# Designing a minibinder against a RelE/ParE family toxin

The target is a type II toxin-antitoxin system RelE/ParE family toxin from a Thermoprotei archaeon.

Target sequence: MRLEIEFTKSALKDLKSLPRDIQERVIGVLLRIRSNPYRYSKKLAGTDFYKVRVGDYRIINWISDKIYVLKIAHRKKIYRYF

Starting binder sequence: QQYYNLHSKKLRREFVPELFRGIVVFTAAKEQGKSSKEAKKEALKSMKLVPLLTKNGYTSKRIDEFKQQIKKMFAAIAGEDPDDEDEEEQNQ

Here is the predicted structure of the unmutated complex.
């Protein structure tokens, strides 16, 4: 059974801002994990939130009746370098 | 005892807008230049977690644990996940 994917407005903005090749990889990964999201996603320690790695980016998800894509974030602390 | 895993269909529906609101507030605060600590505080304040979880049978202890989960999610969004901090030395 494949779960539906729903993006937050914030996650759609993130996706749009990524380099084109990374956008394509993110979409491909999300479509691939729909059949078994818990197997292909890593649980954030001590939480019910999950991450999926795509290069230097992390897709932060909440998995319930759907895969809710909450944010797509760079793995390093980008706010620290401003 | 209540688990912070949201199994009730009704609870999940009611949580989604709160989760989305928290992310919007957190992101906006970070874009304004606020610290992650300030952004997390503002985001959690915008979410109505205490009344939502209390009416669904969660104890104060479990609600506090769920708030800590939300803070960890915000940290991951900001690139502050402990699993990822070792990577900053590789990214000059």
């Amino acid at each position: 059974m494949r779960l539906e994917i729903e993006f937050t407005k914030s996650a759609l903005k993130d996706l749009k801002s990524l380099p084109r090749d990374i956008q394509e990889r993110v979409i491909g990964v999300l479509l691939r994990i729909r059949s078994n999201p818990y197997r292909y996603s890593k649980k954030l320690a001590g939480t019910d939130f999950y991450k999926v790695r795509v290069g230097d980016y992390r897709i932060i998800n909440w998995i319930s009746d759907k895969i809710y894509v909450l944010k797509i974030a760079h793995r390093k602390k980008i706010y620290r370098y401003f | 005892q209540q688990y912070y895993n949201l199994h009730s269909k009704k609870l999940r529906r009611e949580f989604v807008p709160e989760l989305f609101r928290g992310i919007v507030v957190f992101t906006a605060a970070k874009e304004q230049g606020k610290s992650s600590k300030e952004a997390k505080k503002e985001a959690l304040k915008s979410m109505k977690l205490v009344p939502l979880l209390t009416k669904n049978g969660y104890t104060s202890k479990r609600i506090d644990e769920f708030k800590q989960q939300i803070k960890k999610m915000f940290a991951a969004i900001a690139g502050e996940d402990p699993d990822d901090e070792d990577e900053e030395e590789q990214n000059q």

Every structure and binding outcome here is computationally predicted; none has been measured.

## Trial 1: L6I and E88S

Problem: The starting binder is the first parent sequence. What do its loop mutations L6I and E88S do?

Solution: They are predicted to destabilize the complex and are dropped. Binder Leu6 rests against target Trp62, while binder Glu88 only grazes target Arg80. The variant cannot be placed reliably. Isoleucine branches nearer the backbone and may fit the tryptophan poorly, but either mutation could be responsible.

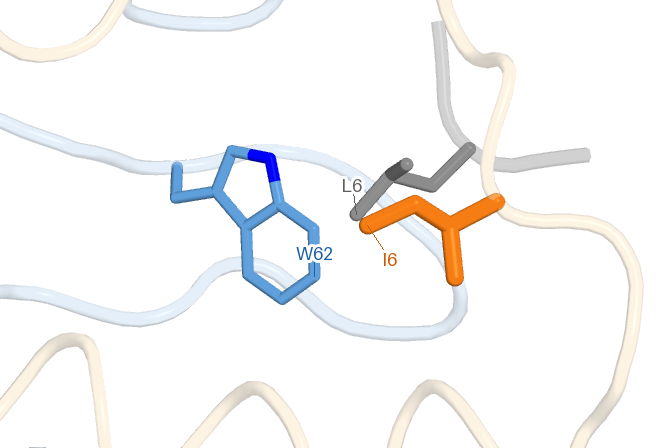
L6I beside target Trp62, with the old side chain gray, the new one orange and the target blue. The close-ups each come from a single predicted structure, whose polar contacts are dashed; the discussion ignores those that don't recur across predictions.

## Trial 2: R12E and L19Y

Problem: How does helix 1 respond to R12E and L19Y?

Solution: Destabilization is predicted, so the parent sequence stays. Binder Arg12 touches target Trp62 and hydrogen-bonds to Ser64; binder Leu19 nestles among target Phe49, Trp62 and Leu70. No dependable binding mode emerges for the variant. The charge reversal may disrupt the first site, or the larger, more polar tyrosine may crowd the second.

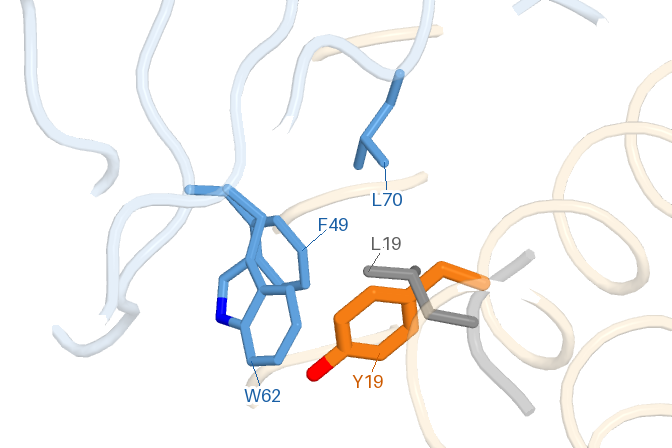
L19Y with target Phe49, Trp62 and Leu70.

## Trial 3: I70L and A78I

Problem: What follows from I70L and A78I in helix 4?

Solution: Predicted stability is about the same, and neither is kept. Binder position 70 retains its contact with target Phe49, suggesting that either aliphatic side chain serves. Position 78 trades target Tyr79 for glancing contacts with Arg58 and Lys77. The binder shifts and adds contacts with target Gly46, Arg58 and Ile60, without net benefit.

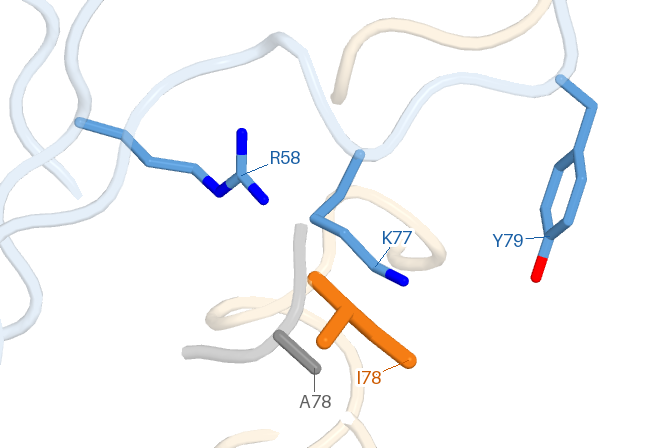
A78I with target Arg58, Lys77 and Tyr79.

## Trial 4: L6F and K30M

Problem: How does the binder fare with L6F in a loop and K30M in helix 1?

Solution: The complex is predicted to be about as stable as before, so the parent sequence remains. Like their predecessors, binder Phe6 and Met30 lie against target Trp62 and Tyr79, respectively, and both offer nonpolar surface suited to those rings. The binder repositions, and its Arg12 gains a salt bridge to target Asp65.

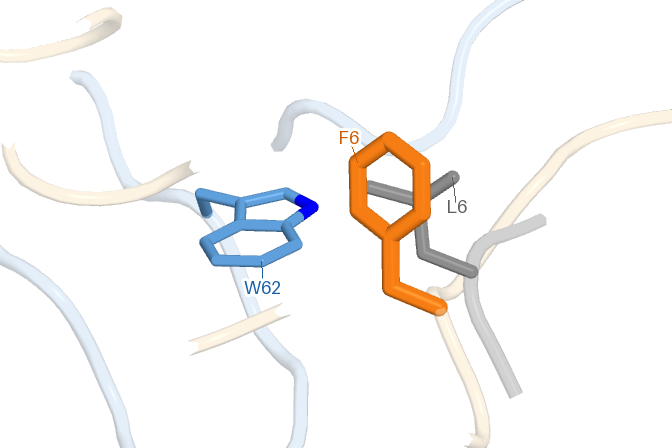
L6F beside target Trp62.

## Trial 5: L19I and E88H

Problem: What is the effect of L19I in helix 1 with the loop mutation E88H?

Solution: The pair is predicted to destabilize the complex and is discarded. The variant has no trustworthy docked structure. Binder Leu19 sits in the target's hydrophobic patch whereas binder Glu88 is peripheral, so altered branching at position 19 is the likelier cause, though it is not tested alone.

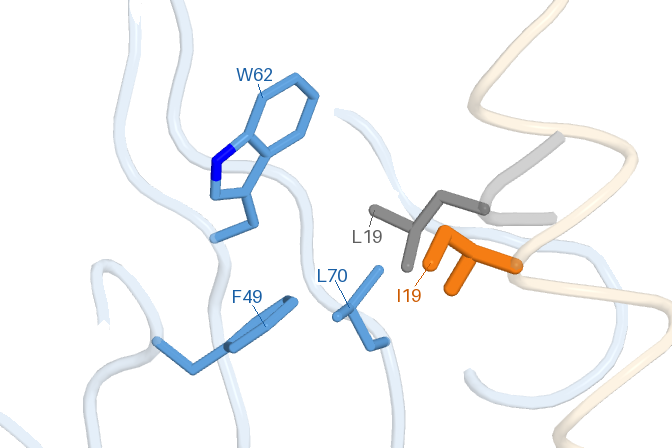
L19I with target Phe49, Trp62 and Leu70.

## Trial 6: N5D and R12Y

Problem: What happens when the loop mutation N5D accompanies R12Y in helix 1?

Solution: A less stable complex is predicted, and both are dropped. In the parent sequence, the Asn5 backbone hydrogen-bonds to target Asp48, and Arg12 to target Ser64. The variant's placement is uncertain. Its new aspartate might repel target Asp48, or tyrosine might fail to reproduce arginine's polar contact.

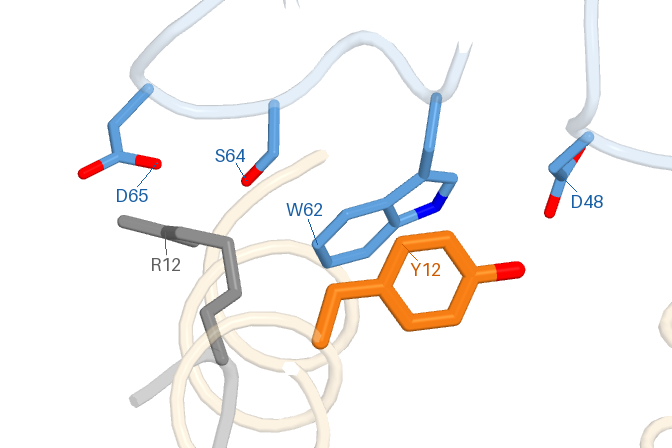
R12Y, with the variant overlaid on the earlier pose, near target Asp48, Trp62, Ser64 and Asp65.

## Trial 7: Q69E and A76L

Problem: How do Q69E and A76L in helix 4 affect the complex?

Solution: They are predicted to destabilize it, so the parent sequence stands. Binder Gln69 touches target Thr47 and hydrogen-bonds to the Asp48 backbone; binder Ala76 fits against target Leu44 and Ile60. The variant finds no convincing arrangement, perhaps because glutamate brings negative charge near an aspartate or because leucine needs too much room.

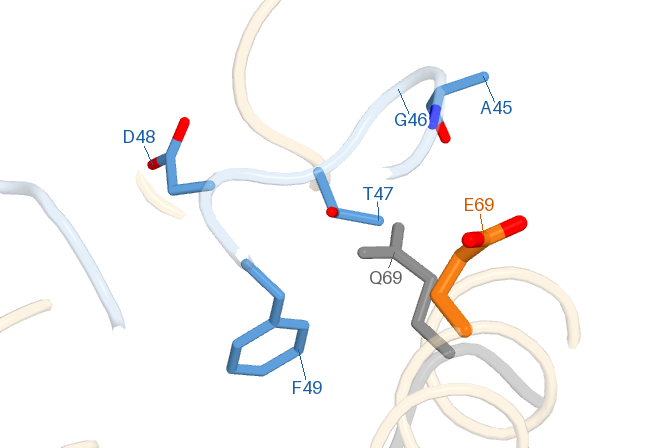
Q69E with target Ala45, Gly46, Thr47, Asp48 and Phe49.

## Trial 8: Q2R

Problem: What does Q2R do in the binder's N-terminal loop?

Solution: This mutation is predicted to destabilize the complex and is not kept. Binder Gln2 has no persistent target contact, yet the variant cannot be positioned with confidence. The contacts do not explain this result.

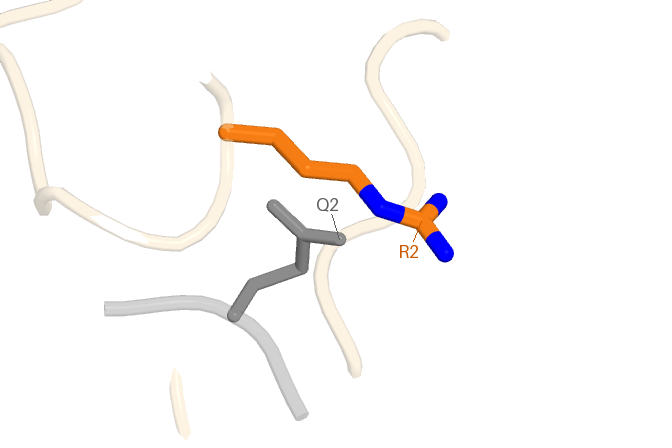
Q2R, with the variant overlaid on the earlier pose and no target residue close enough to draw.

## Trial 9: F20W and D84E

Problem: What comes of F20W in helix 1 and the loop mutation D84E?

Solution: The prediction is destabilization, and both are discarded. Binder Phe20 lies against target Thr8 and Tyr68, while binder Asp84 forms salt bridges with target Lys51 and Arg58. No reliable pose results. Both mutations preserve chemical class but add size, so either may upset a close fit.

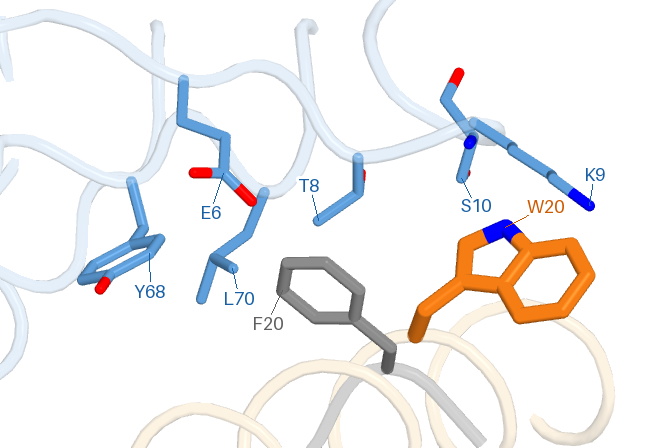
F20W with target Glu6, Thr8, Lys9, Ser10, Tyr68 and Leu70.

## Trial 10: E85M and E88K

Problem: How does the binder fare with E85M and E88K in its C-terminal loop?

Solution: Together they are predicted to stabilize the complex, and both enter the parent sequence. Binder position 85 has no lasting target contact before or after, and position 88 merely brushes target Lys76 instead of Arg80. These contacts do not account for the gain. Reduced repulsion within the binder's very acidic tail is one possibility.

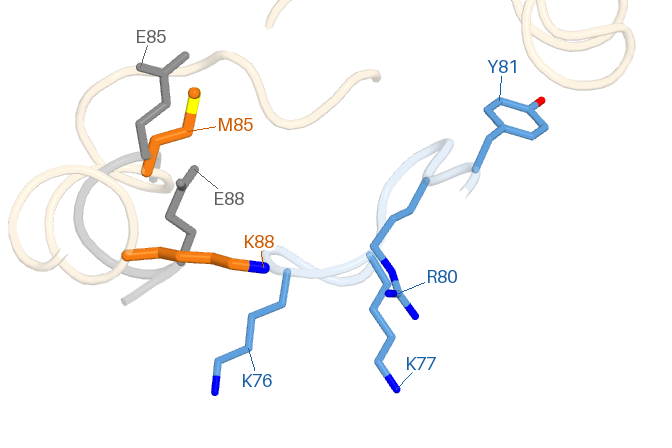
E88K and E85M with target Lys76, Lys77, Arg80 and Tyr81.

## Trial 11: Y4M and F26L

Problem: What do Y4M in a loop and F26L in helix 1 do to this parent sequence?

Solution: They are predicted to destabilize the complex and are dropped. Binder Tyr4 only skims target Asp48, whereas Met4 hydrogen-bonds to it through the binder backbone and reaches target Phe49. Despite further gains at binder Tyr3 and Val16, binder Arg12, Phe20 and Thr27 lose contacts with target Ser64, Tyr68 and Lys71, respectively. Neither residue at position 26 steadily touches the target, so any effect there may act through the binder's fold.

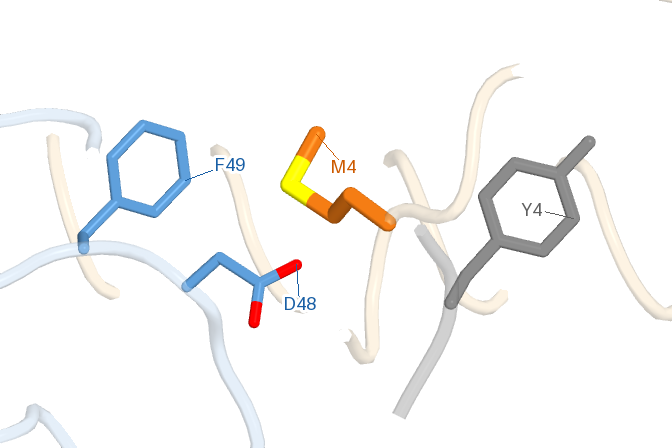
Y4M near target Asp48 and Phe49, with the old binder overlaid on the new pose.

## Trial 12: M73Y and I77T

Problem: How does helix 4 respond to M73Y and I77T?

Solution: Strong destabilization is predicted, and the parent sequence stays. Binder Met73 contacts target Phe49 and Leu70, and binder Ile77 contacts target Ile60 and Lys71. The variant cannot be docked reliably. A rigid tyrosine may not fit where methionine bends, and threonine offers less nonpolar surface than isoleucine, but their effects cannot be separated.

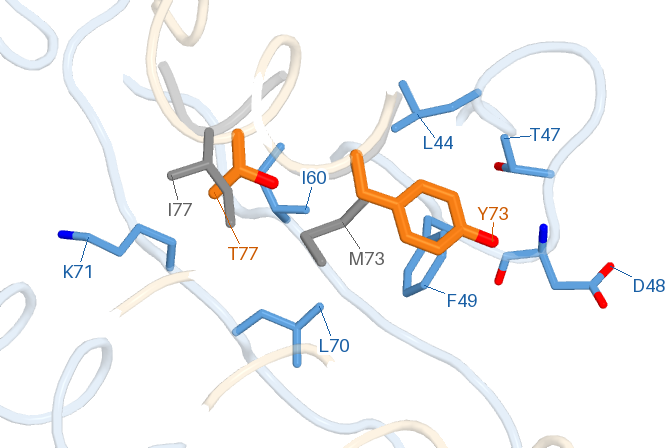
M73Y and I77T, with the variant overlaid on the earlier pose, near target residues including Phe49, Ile60, Leu70 and Lys71.

## Trial 13: R13Q

Problem: What is the effect of R13Q in helix 1?

Solution: It is predicted to stabilize the complex greatly and joins the parent sequence. Binder Arg13 has no consistent target partner, and Gln13 only grazes target Asp65. The gain belongs to this mutation, but so light a contact does not explain it. Removing a positive charge beside binder Arg12 may help this segment settle.

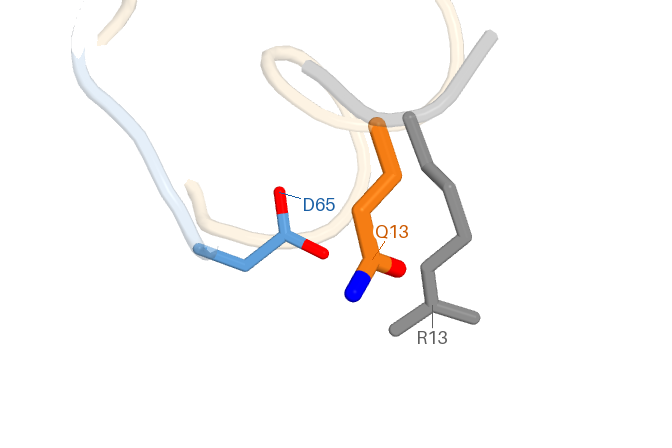
R13Q beside target Asp65.

## Trial 14: K88E

Problem: What happens when K88E restores the original loop glutamate?

Solution: Predicted stability is essentially unchanged, so Lys88 stays. Binder Glu88 forms a salt bridge with target Lys76, where lysine has no steady partner, while binder Asn5 loses its backbone hydrogen bond to target Asp48. Lysine at position 88 thus appears dispensable in this background.

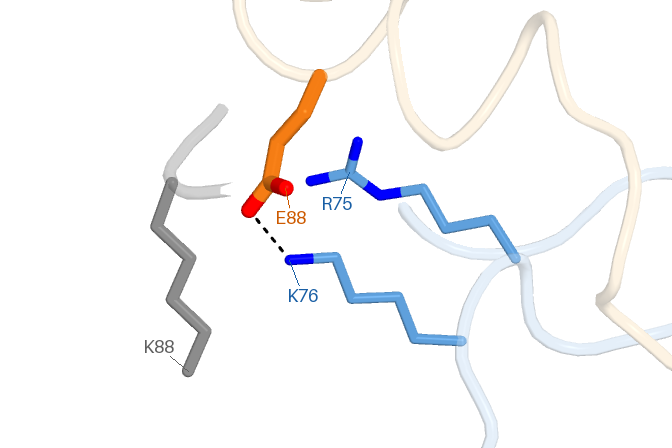
K88E near target Arg75 and Lys76, with the old binder overlaid on the new pose.

## Trial 15: Y4M and F20N

Problem: What follows when the loop mutation Y4M is paired with F20N in helix 1?

Solution: This combination is predicted to stabilize the complex, and both are carried forward. Binder Asn20 gives up phenylalanine's contact with target Tyr68 but hydrogen-bonds to target Thr8 and the Ser10 backbone, suggesting that an amide suits this polar edge. Binder Met4 meets target Phe49 and Trp62, and its backbone bonds to target Asp48.

The binder shifts, bringing its Tyr3 against target Lys43, Gly46 and Thr47. Binder Asn5 and Gln69 lose hydrogen bonds to target Asp48, and binder Met73 leaves target Leu70. Neither mutation earns sole credit, particularly as Y4M also belongs to the unfavorable pair in trial 11.

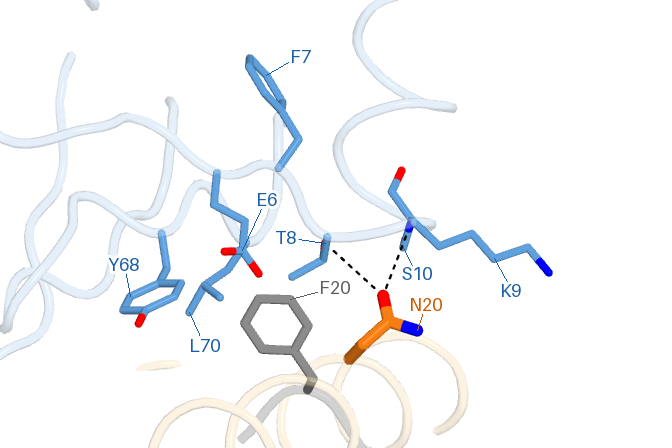
F20N with target residues including Thr8, Ser10 and Tyr68.

## Trial 16: Q2R and K88E

Problem: How do the loop mutations Q2R and K88E behave together?

Solution: They leave predicted stability about the same and are not adopted. Either residue at binder position 2 lightly touches target Asp48 and Ser64, and position 88 stays unengaged. Binder Tyr3 and Met4 lose packing against target Asp48 and Trp62, respectively. The contrast with trial 8 suggests that the effect of Q2R depends on the surrounding sequence.

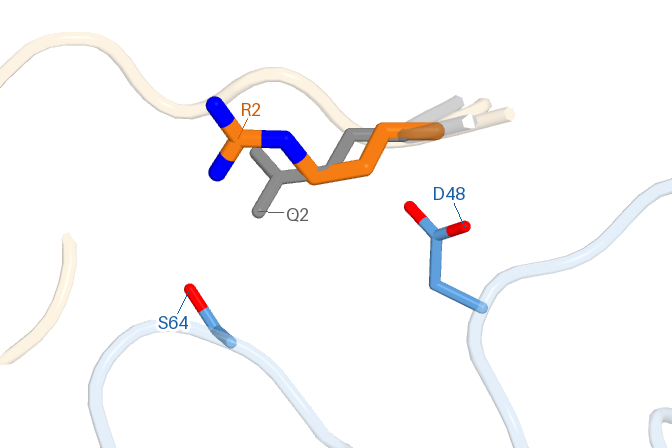
Q2R with target Asp48 and Ser64.

## The design with Y4M, R13Q, F20N, E85M and E88K

The best design overall comes from trial 15 and is predicted to form a far more stable complex than the starting binder, with a confidently modelled interface.

Final binder sequence: QQYMNLHSKKLRQEFVPELNRGIVVFTAAKEQGKSSKEAKKEALKSMKLVPLLTKNGYTSKRIDEFKQQIKKMFAAIAGEDPDDMDEKEQNQ

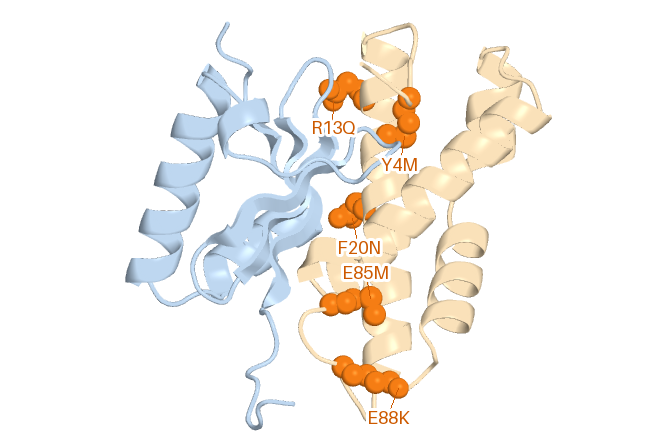
The whole final complex, with the target pale blue, the binder pale orange and side chains that differ from the start as orange spheres.

## What this target wants from a binder

The predictions favor nonpolar coverage of target Phe49, Trp62, Tyr68 and Leu70, supplied by binder Met4, Leu6, Phe15, Val16, Leu19, Ile23, Ile70 and Met73. Binder Ala76 and Ile77 extend this surface to target Leu44 and Ile60. Phenylalanine at position 6 and leucine at 70 appear tolerated.

Around that core, the favored design uses polar partners. Binder Gln13, the one gain isolated by a single mutation, ultimately hydrogen-bonds to target Tyr68, and binder Asn20 to target Thr8 and Ser10. The binder backbone at positions 3 and 4 bonds to target Asp48. Binder Arg12 pairs with target Asp65, while binder Asp81, Asp83 and Asp84 meet the target's basic Lys42, Lys51, Arg53 and Arg58.

The predictions most strongly disfavor tyrosine at binder position 73 with threonine at 77. They also caution against replacing Leu19 or Arg12, enlarging positions 20, 76 or 84, and adding acids near target Asp48, although each of these warnings rests on paired mutations.